Sequence changes in an antibody Fv designed against an iron-only hydrogenase system regulator

The target was a bacterial iron-only hydrogenase system regulator, with the sequence: MDLRIAIVGIIVEDIKVSDKVNEVLHEYSQYIEGRMGLPKVDENVNVISIVMKAPQDEISAMTGKIGMIENVNCKAVYSRA

The starting antibody Fv, numbered sequentially along each chain, was: VH: QVQLVQSGAEVKKPGSSVKVSCKASGGSISYLTISWVRQAPGQGLEWMGWIIHAFDDKNYAQKFQGRVIITADESSNTAYMELNSLKSEDTAVYYCAKDLGNSGYGVVRIENSGLDIWGQGTMVTVSS VL: DIVLTQTPLSLPVSLGDQASISCRSSQSLLESYGSRNLHWYLQKPGQSPKLLIYKVSNRFSGVPDRFSGSGSGTDFTLKISRVEAEDLGVYFCSQSPVGGPITFGAGTKLELK

All structures and effects on binding were computational predictions, not measurements.

The first trial combined heavy-chain A54H, F55L, V108E and I110K. In CDR-H2, Ala54 rested on target Pro39, while Phe55 covered target Gly37, Leu38, Pro39, Asn46 and Ile48 and made a backbone hydrogen bond to Asn22. In CDR-H3, Val108 and Ile110 paired backbone to backbone with target Gly37 and Arg35. Introducing these changes gave far looser predicted binding. The variant could not be placed reliably on the target, so no single change could be blamed.

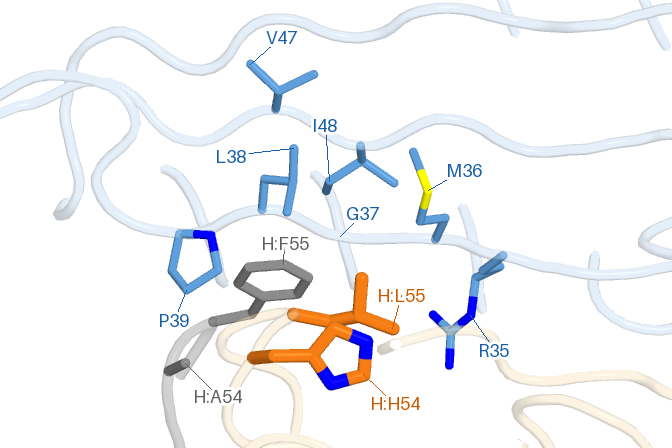
Heavy-chain F55L and A54H near target Gly37, Pro39 and Ile48, with old side chains in gray, new ones in orange and target residues in blue. Only one of the repeated predictions is pictured each time, with dashes for its possible hydrogen bonds; only those that persist from model to model count as bonds in the text.

The second trial made heavy-chain D56G, where the aspartate had hydrogen-bonded through its backbone to target Asn22. With this change, the binder ended up with about the same predicted binding, and the parent sequence was retained. Glycine preserved the bond, which needs no side chain, suggesting that the carboxylate had contributed little.

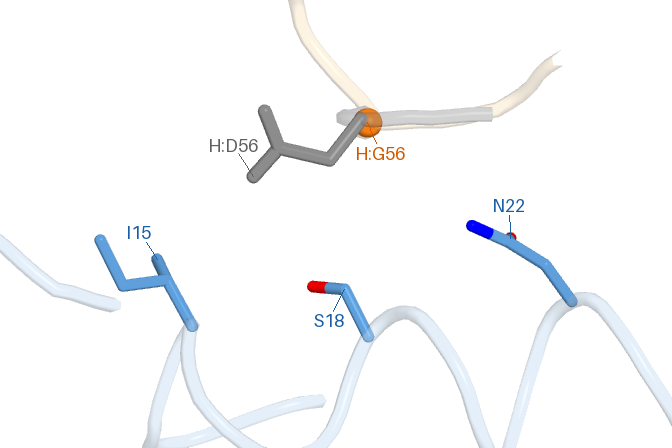
Heavy-chain D56G beside target Ile15, Ser18 and Asn22.

The third trial paired heavy-chain I52N and D57A. Ile52 only grazed target Arg35, whereas Asp57 formed a salt bridge with that arginine, hydrogen-bonded to target His26 and lay against Asn22. In the prediction, this variant looked like a far worse binder than the parent sequence. No dependable binding arrangement emerged. Alanine can make neither polar interaction, a plausible cause, although the two changes were not separated.

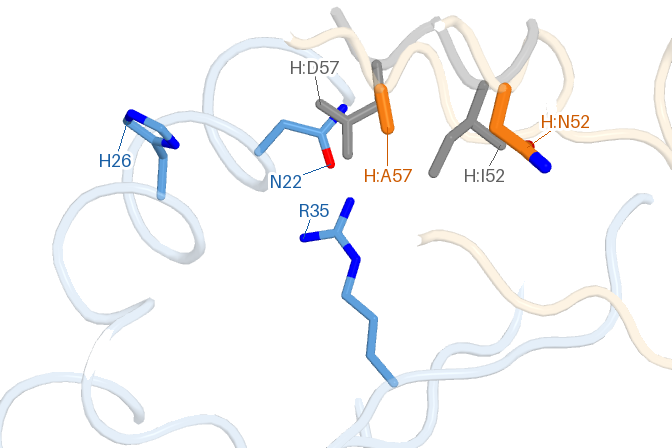
Heavy-chain D57A and I52N with target Asn22, His26 and Arg35.

The fourth trial combined heavy-chain F55L and E111S. Phe55 lay across the target's strands, while Glu111 had no consistent partner. Predicted binding went down. Leu55 kept the bond to target Asn22 and the packing against Gly37 and Pro39, but no longer reached Leu38, Asn46 or Ile48. Heavy-chain Ser111 remained out of contact, so loss of the broad aromatic ring was the likelier explanation.

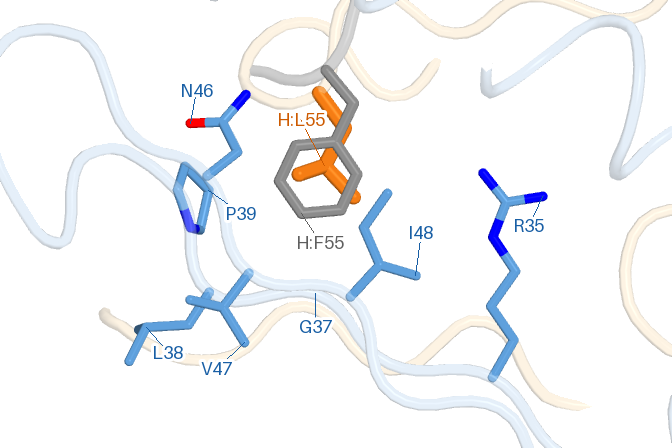
Heavy-chain F55L over target Gly37, Leu38, Pro39, Asn46 and Ile48.

The fifth trial made light-chain Y33W in CDR-L1, where the tyrosine touched target Leu3, Tyr31 and Pro55. Introducing tryptophan led to looser predicted binding. The new ring lay instead against target Glu33, Val51, Met52 and Lys53 and hydrogen-bonded to the Tyr31 backbone, while light-chain Ser32 gained a bond to the backbone of target Lys53. The larger ring apparently required a different arrangement, whose new contacts did not compensate for those lost.

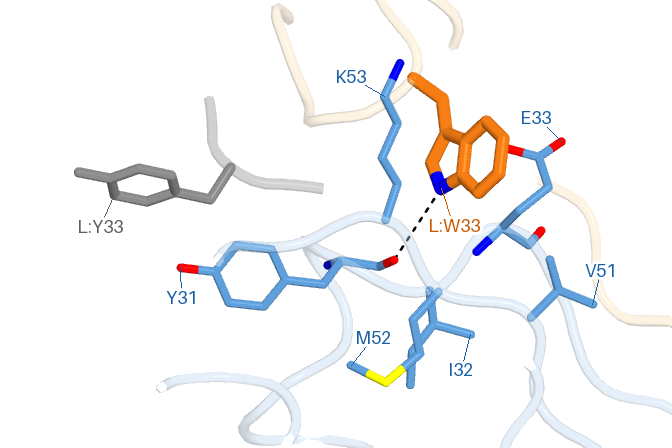
Light-chain Y33W near target Tyr31, Glu33, Val51 and Lys53, with the old binder laid onto the new pose.

The sixth trial made heavy-chain D56Y, again replacing the aspartate whose backbone bonded to target Asn22. Here the binder ended up binding better in the prediction, and the variant became the parent sequence. Tyr56 kept the bond and added packing against Ile15 and Ser18 in a helical part of the target. Since glycine had been neutral, the gain probably came from the surface covered by the ring rather than from removing a charge.

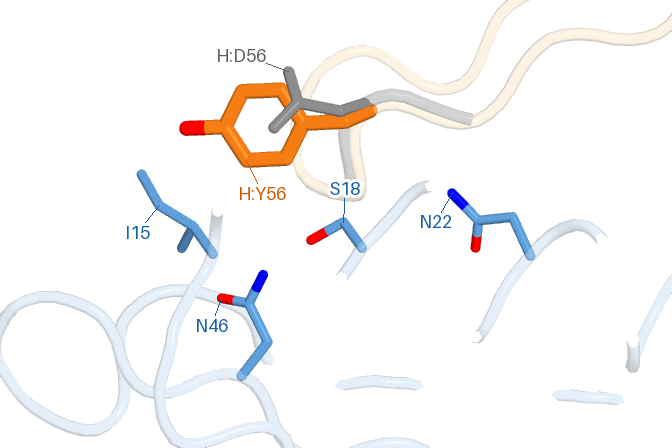
Heavy-chain D56Y beside target Ile15, Ser18 and Asn22.

The seventh trial introduced light-chain P97Q and G99I in CDR-L3, where neither original residue had a lasting target contact. The variant looked like a better binder than the parent sequence in the model, and both changes were carried forward. Ile99 settled against target Leu25, His26, Ser29, Ile32 and Arg35, whereas light-chain Gln97 only brushed target Ser29. Filling the space between helix and strand with a hydrophobic side chain was a likely benefit, although that change was not tested alone.

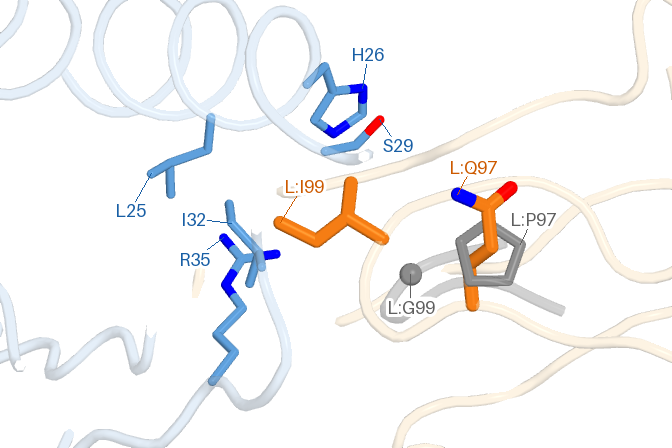
Light-chain G99I and P97Q with target Leu25, His26, Ser29, Ile32 and Arg35.

The eighth trial made heavy-chain I52L and E111D, replacing a residue at the edge of target Arg35 and another with no regular contact. Predicted binding went up, and both changes were kept. Leu52 and Asp111 only grazed target Arg35 and Glu33, respectively, so their own contacts did not explain the gain. Heavy-chain Phe55 recovered packing against target Leu38 and Asn46, lost in the preceding trial, which suggested an indirect effect on how the loops sat.

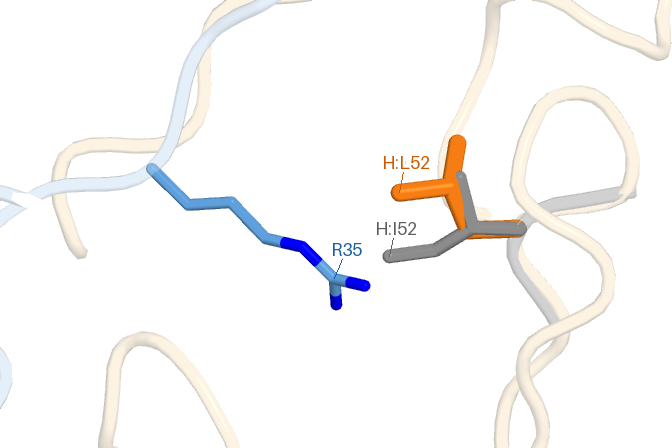
Heavy-chain I52L next to target Arg35.

The ninth trial combined light-chain Y33W and S35N. Tyr33 lay against target Leu3 and Tyr31, and light-chain Ser35 touched target Gln30 and hydrogen-bonded to its backbone. Introducing the pair loosened predicted binding. Trp33 moved onto target Ile5, Glu33 and Val51, and light-chain Asn35 held no stable contact. As before, tryptophan seemed not to fit where tyrosine had sat, and the lost hydrogen bond may have added to the cost.

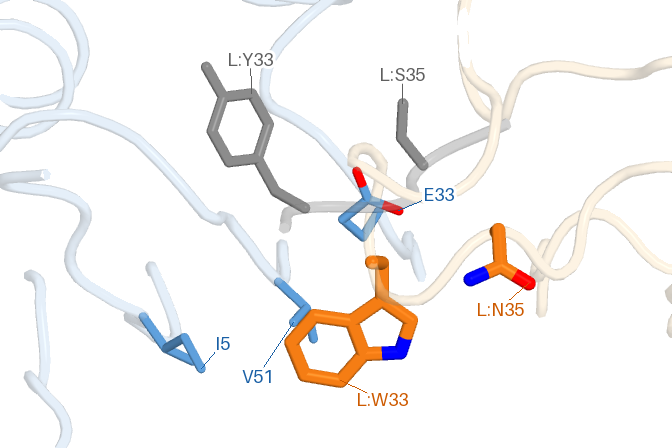
Light-chain Y33W and S35N near target Ile5, Glu33 and Val51, with the old binder laid onto the new pose.

The tenth trial altered CDR-H3 with heavy-chain L100R, N102G, R109F and I110A. Leu100 and Asn102 had no persistent contacts, Arg109 skimmed target Arg35 and Met36, and heavy-chain Ile110 both packed against target Arg35 and paired with its backbone. The binder ended up with better predicted binding, and all four changes entered the parent sequence. Arg100 and Gly102 remained out of contact, Phe109 lay against target Met36, and heavy-chain Ala110 kept only the backbone bond. An aromatic ring suits methionine, and removing a positive charge near target Arg35 may also have helped, but the credit could not be divided.

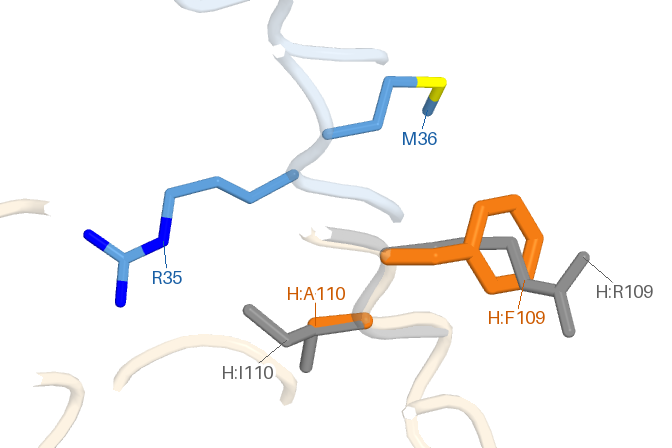
Heavy-chain I110A and R109F alongside target Arg35 and Met36.

The eleventh trial made heavy-chain F55L and F109E. Phe55 now covered target Arg35, Met36, Gly37, Pro39, Asn46 and Ile48, and the ring at position 109 touched target Met36. The modelled variant looked like a far worse binder than the parent sequence. Leu55 retained its backbone bond but packed only against target Arg35 and Ile48, while heavy-chain Glu109 left the methionine and scarcely reached target Arg35. Removing both rings probably exposed much of this nonpolar surface.

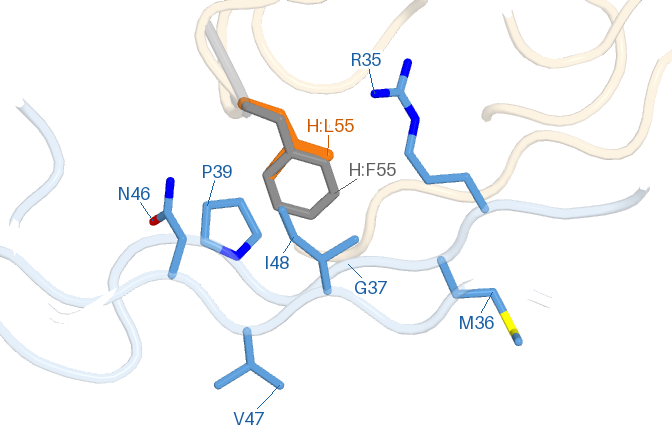
Heavy-chain F55L over target Arg35, Met36, Pro39 and Ile48.

The twelfth trial paired heavy-chain Y56Q and D57L, replacing the ring on target Ile15 and Ser18 and the carboxylate that engaged target His26 and Arg35. Predicted binding went down sharply. The complex was too uncertain for new contacts to be assigned, but glutamine lacks an aromatic face and leucine cannot form a salt bridge, so either change could have contributed.

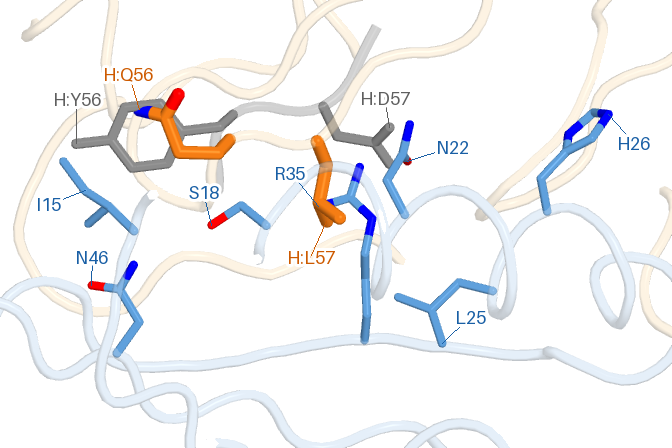
Heavy-chain Y56Q and D57L with target Ile15, Ser18, His26 and Arg35.

The thirteenth trial made heavy-chain D57Q alone, at the aspartate lying among target Asn22, His26 and Arg35. Introducing glutamine gave far looser predicted binding. Gln57 hydrogen-bonded to target Asn22 and Arg35, but the salt bridge and the bond to His26 were gone. A longer, neutral side chain evidently could not stand in for a short, charged one, consistent with the variants carrying alanine or leucine here.

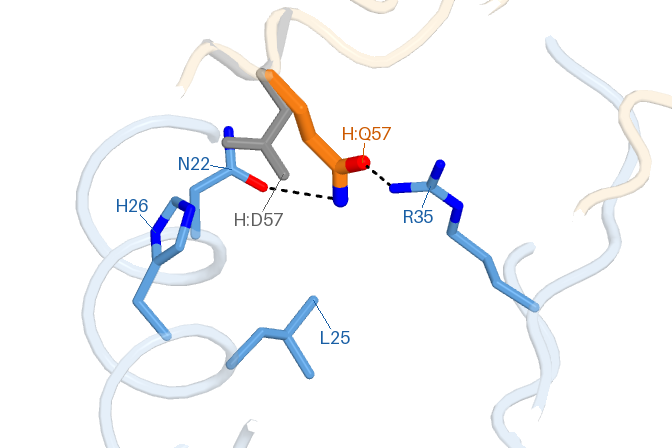
Heavy-chain D57Q among target Asn22, His26 and Arg35.

The fourteenth trial combined heavy-chain F55L and A110Y with light-chain S32R and I99L. In the heavy chain, Phe55 covered the target's strands and Ala110 bonded to the backbone of target Arg35. In the light chain, Ile99 sat between helix and strand, and Ser32 brushed target Leu3 and Lys53. The binder ended up binding far worse in the prediction. Heavy-chain Tyr110 kept the backbone bond without adding packing, and light-chain Arg32 found no steady partner. Heavy-chain Leu55 lost target Met36, Asn46 and Ile48, and light-chain Leu99 retained only target Leu25 and Arg35, suggesting that shape mattered at both sites beyond hydrophobicity.

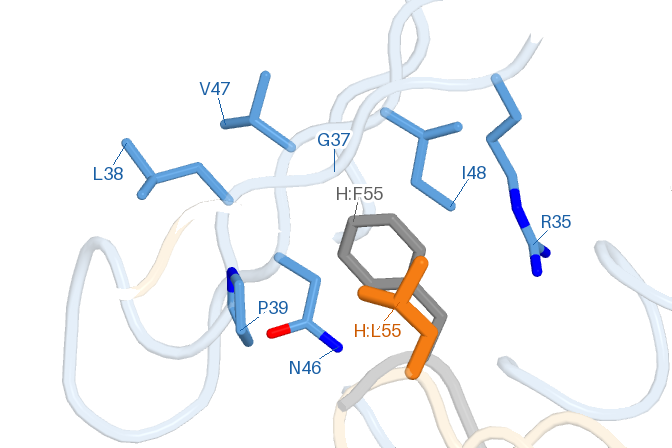
Heavy-chain F55L near target Arg35, Gly37, Pro39, Asn46 and Ile48.

The fifteenth trial joined heavy-chain V108A to light-chain Y33E, R36K and V98I. Heavy-chain Val108 paired with the backbone of target Gly37. Light-chain Tyr33 touched target Leu3 and Tyr31, light-chain Arg36 had no regular partner, and light-chain Val98 lay along target Ile32 to Arg35. This variant was predicted to be a far worse binder than the parent sequence. Heavy-chain Ala108 kept its bond, but light-chain Glu33 and Lys36 held no contacts, and Ile98 touched only target Glu33 and Gly34. Losing the tyrosine ring and enlarging the valine were both plausible causes.

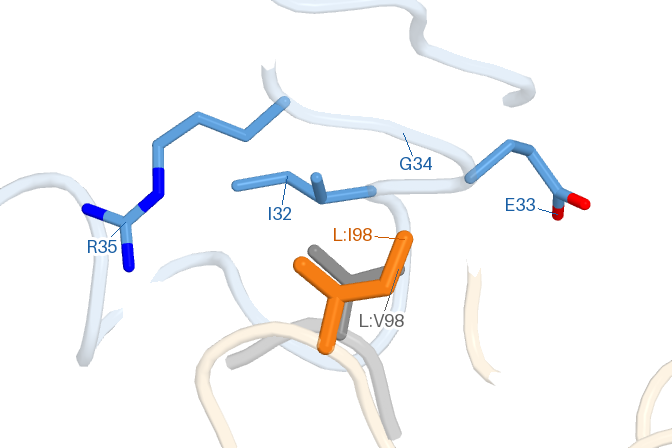
Light-chain V98I against target Ile32, Glu33, Gly34 and Arg35.

The sixteenth trial made heavy-chain F109V and light-chain V98Q, replacing the ring on target Met36 and the valine along target Ile32 to Arg35. Predicted binding went down. Heavy-chain Val109 hardly reached target Arg35 and Met36, and light-chain Gln98 kept only target Gly34 and Arg35. Both changes reduced packing along the same strand, which probably accounted for the decline.

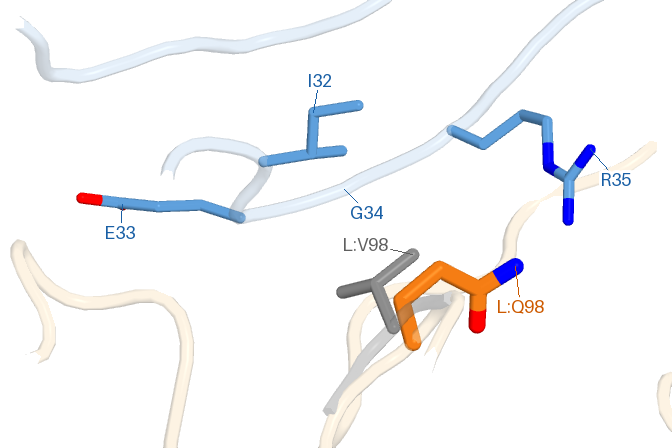
Light-chain V98Q against target Ile32, Glu33, Gly34 and Arg35.

The best design was that of the tenth trial, carrying heavy-chain I52L, D56Y, L100R, N102G, R109F, I110A and E111D with light-chain P97Q and G99I. Its interface was modelled with confidence, and it was predicted to bind far better than the starting design. Its sequence was: VH: QVQLVQSGAEVKKPGSSVKVSCKASGGSISYLTISWVRQAPGQGLEWMGWILHAFYDKNYAQKFQGRVIITADESSNTAYMELNSLKSEDTAVYYCAKDRGGSGYGVVFADNSGLDIWGQGTMVTVSS VL: DIVLTQTPLSLPVSLGDQASISCRSSQSLLESYGSRNLHWYLQKPGQSPKLLIYKVSNRFSGVPDRFSGSGSGTDFTLKISRVEAEDLGVYFCSQSQVIGPITFGAGTKLELK

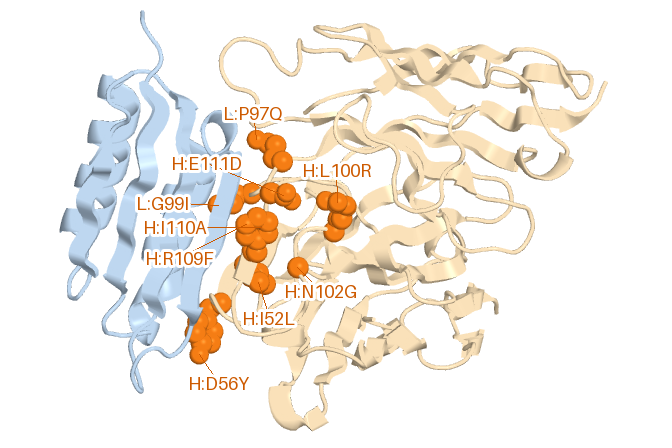
The final complex, with the target in pale blue, the binder in pale orange and side chains that differ from the start as orange spheres.

Overall, the predictions favored a binder that covered the target strand from Glu33 to Pro39 together with the neighboring helical surface. Single changes gave the clearest evidence: a short, acidic heavy-chain Asp57 for target His26 and Arg35, an aromatic heavy-chain Tyr56 for target Ile15 and Ser18, and tyrosine rather than tryptophan at light-chain position 33. Combined changes also supported phenylalanine at heavy-chain positions 55 and 109 over the strands, and the beta-branched light-chain Val98 and Ile99 beside target Ile32. Heavy-chain positions 108 and 110 supplied backbone hydrogen bonds that survived several side-chain replacements. The predictions argued against neutralizing heavy-chain Asp57, exchanging the interface rings for smaller or polar groups, and assuming that similar hydrophobic residues were interchangeable at closely packed sites.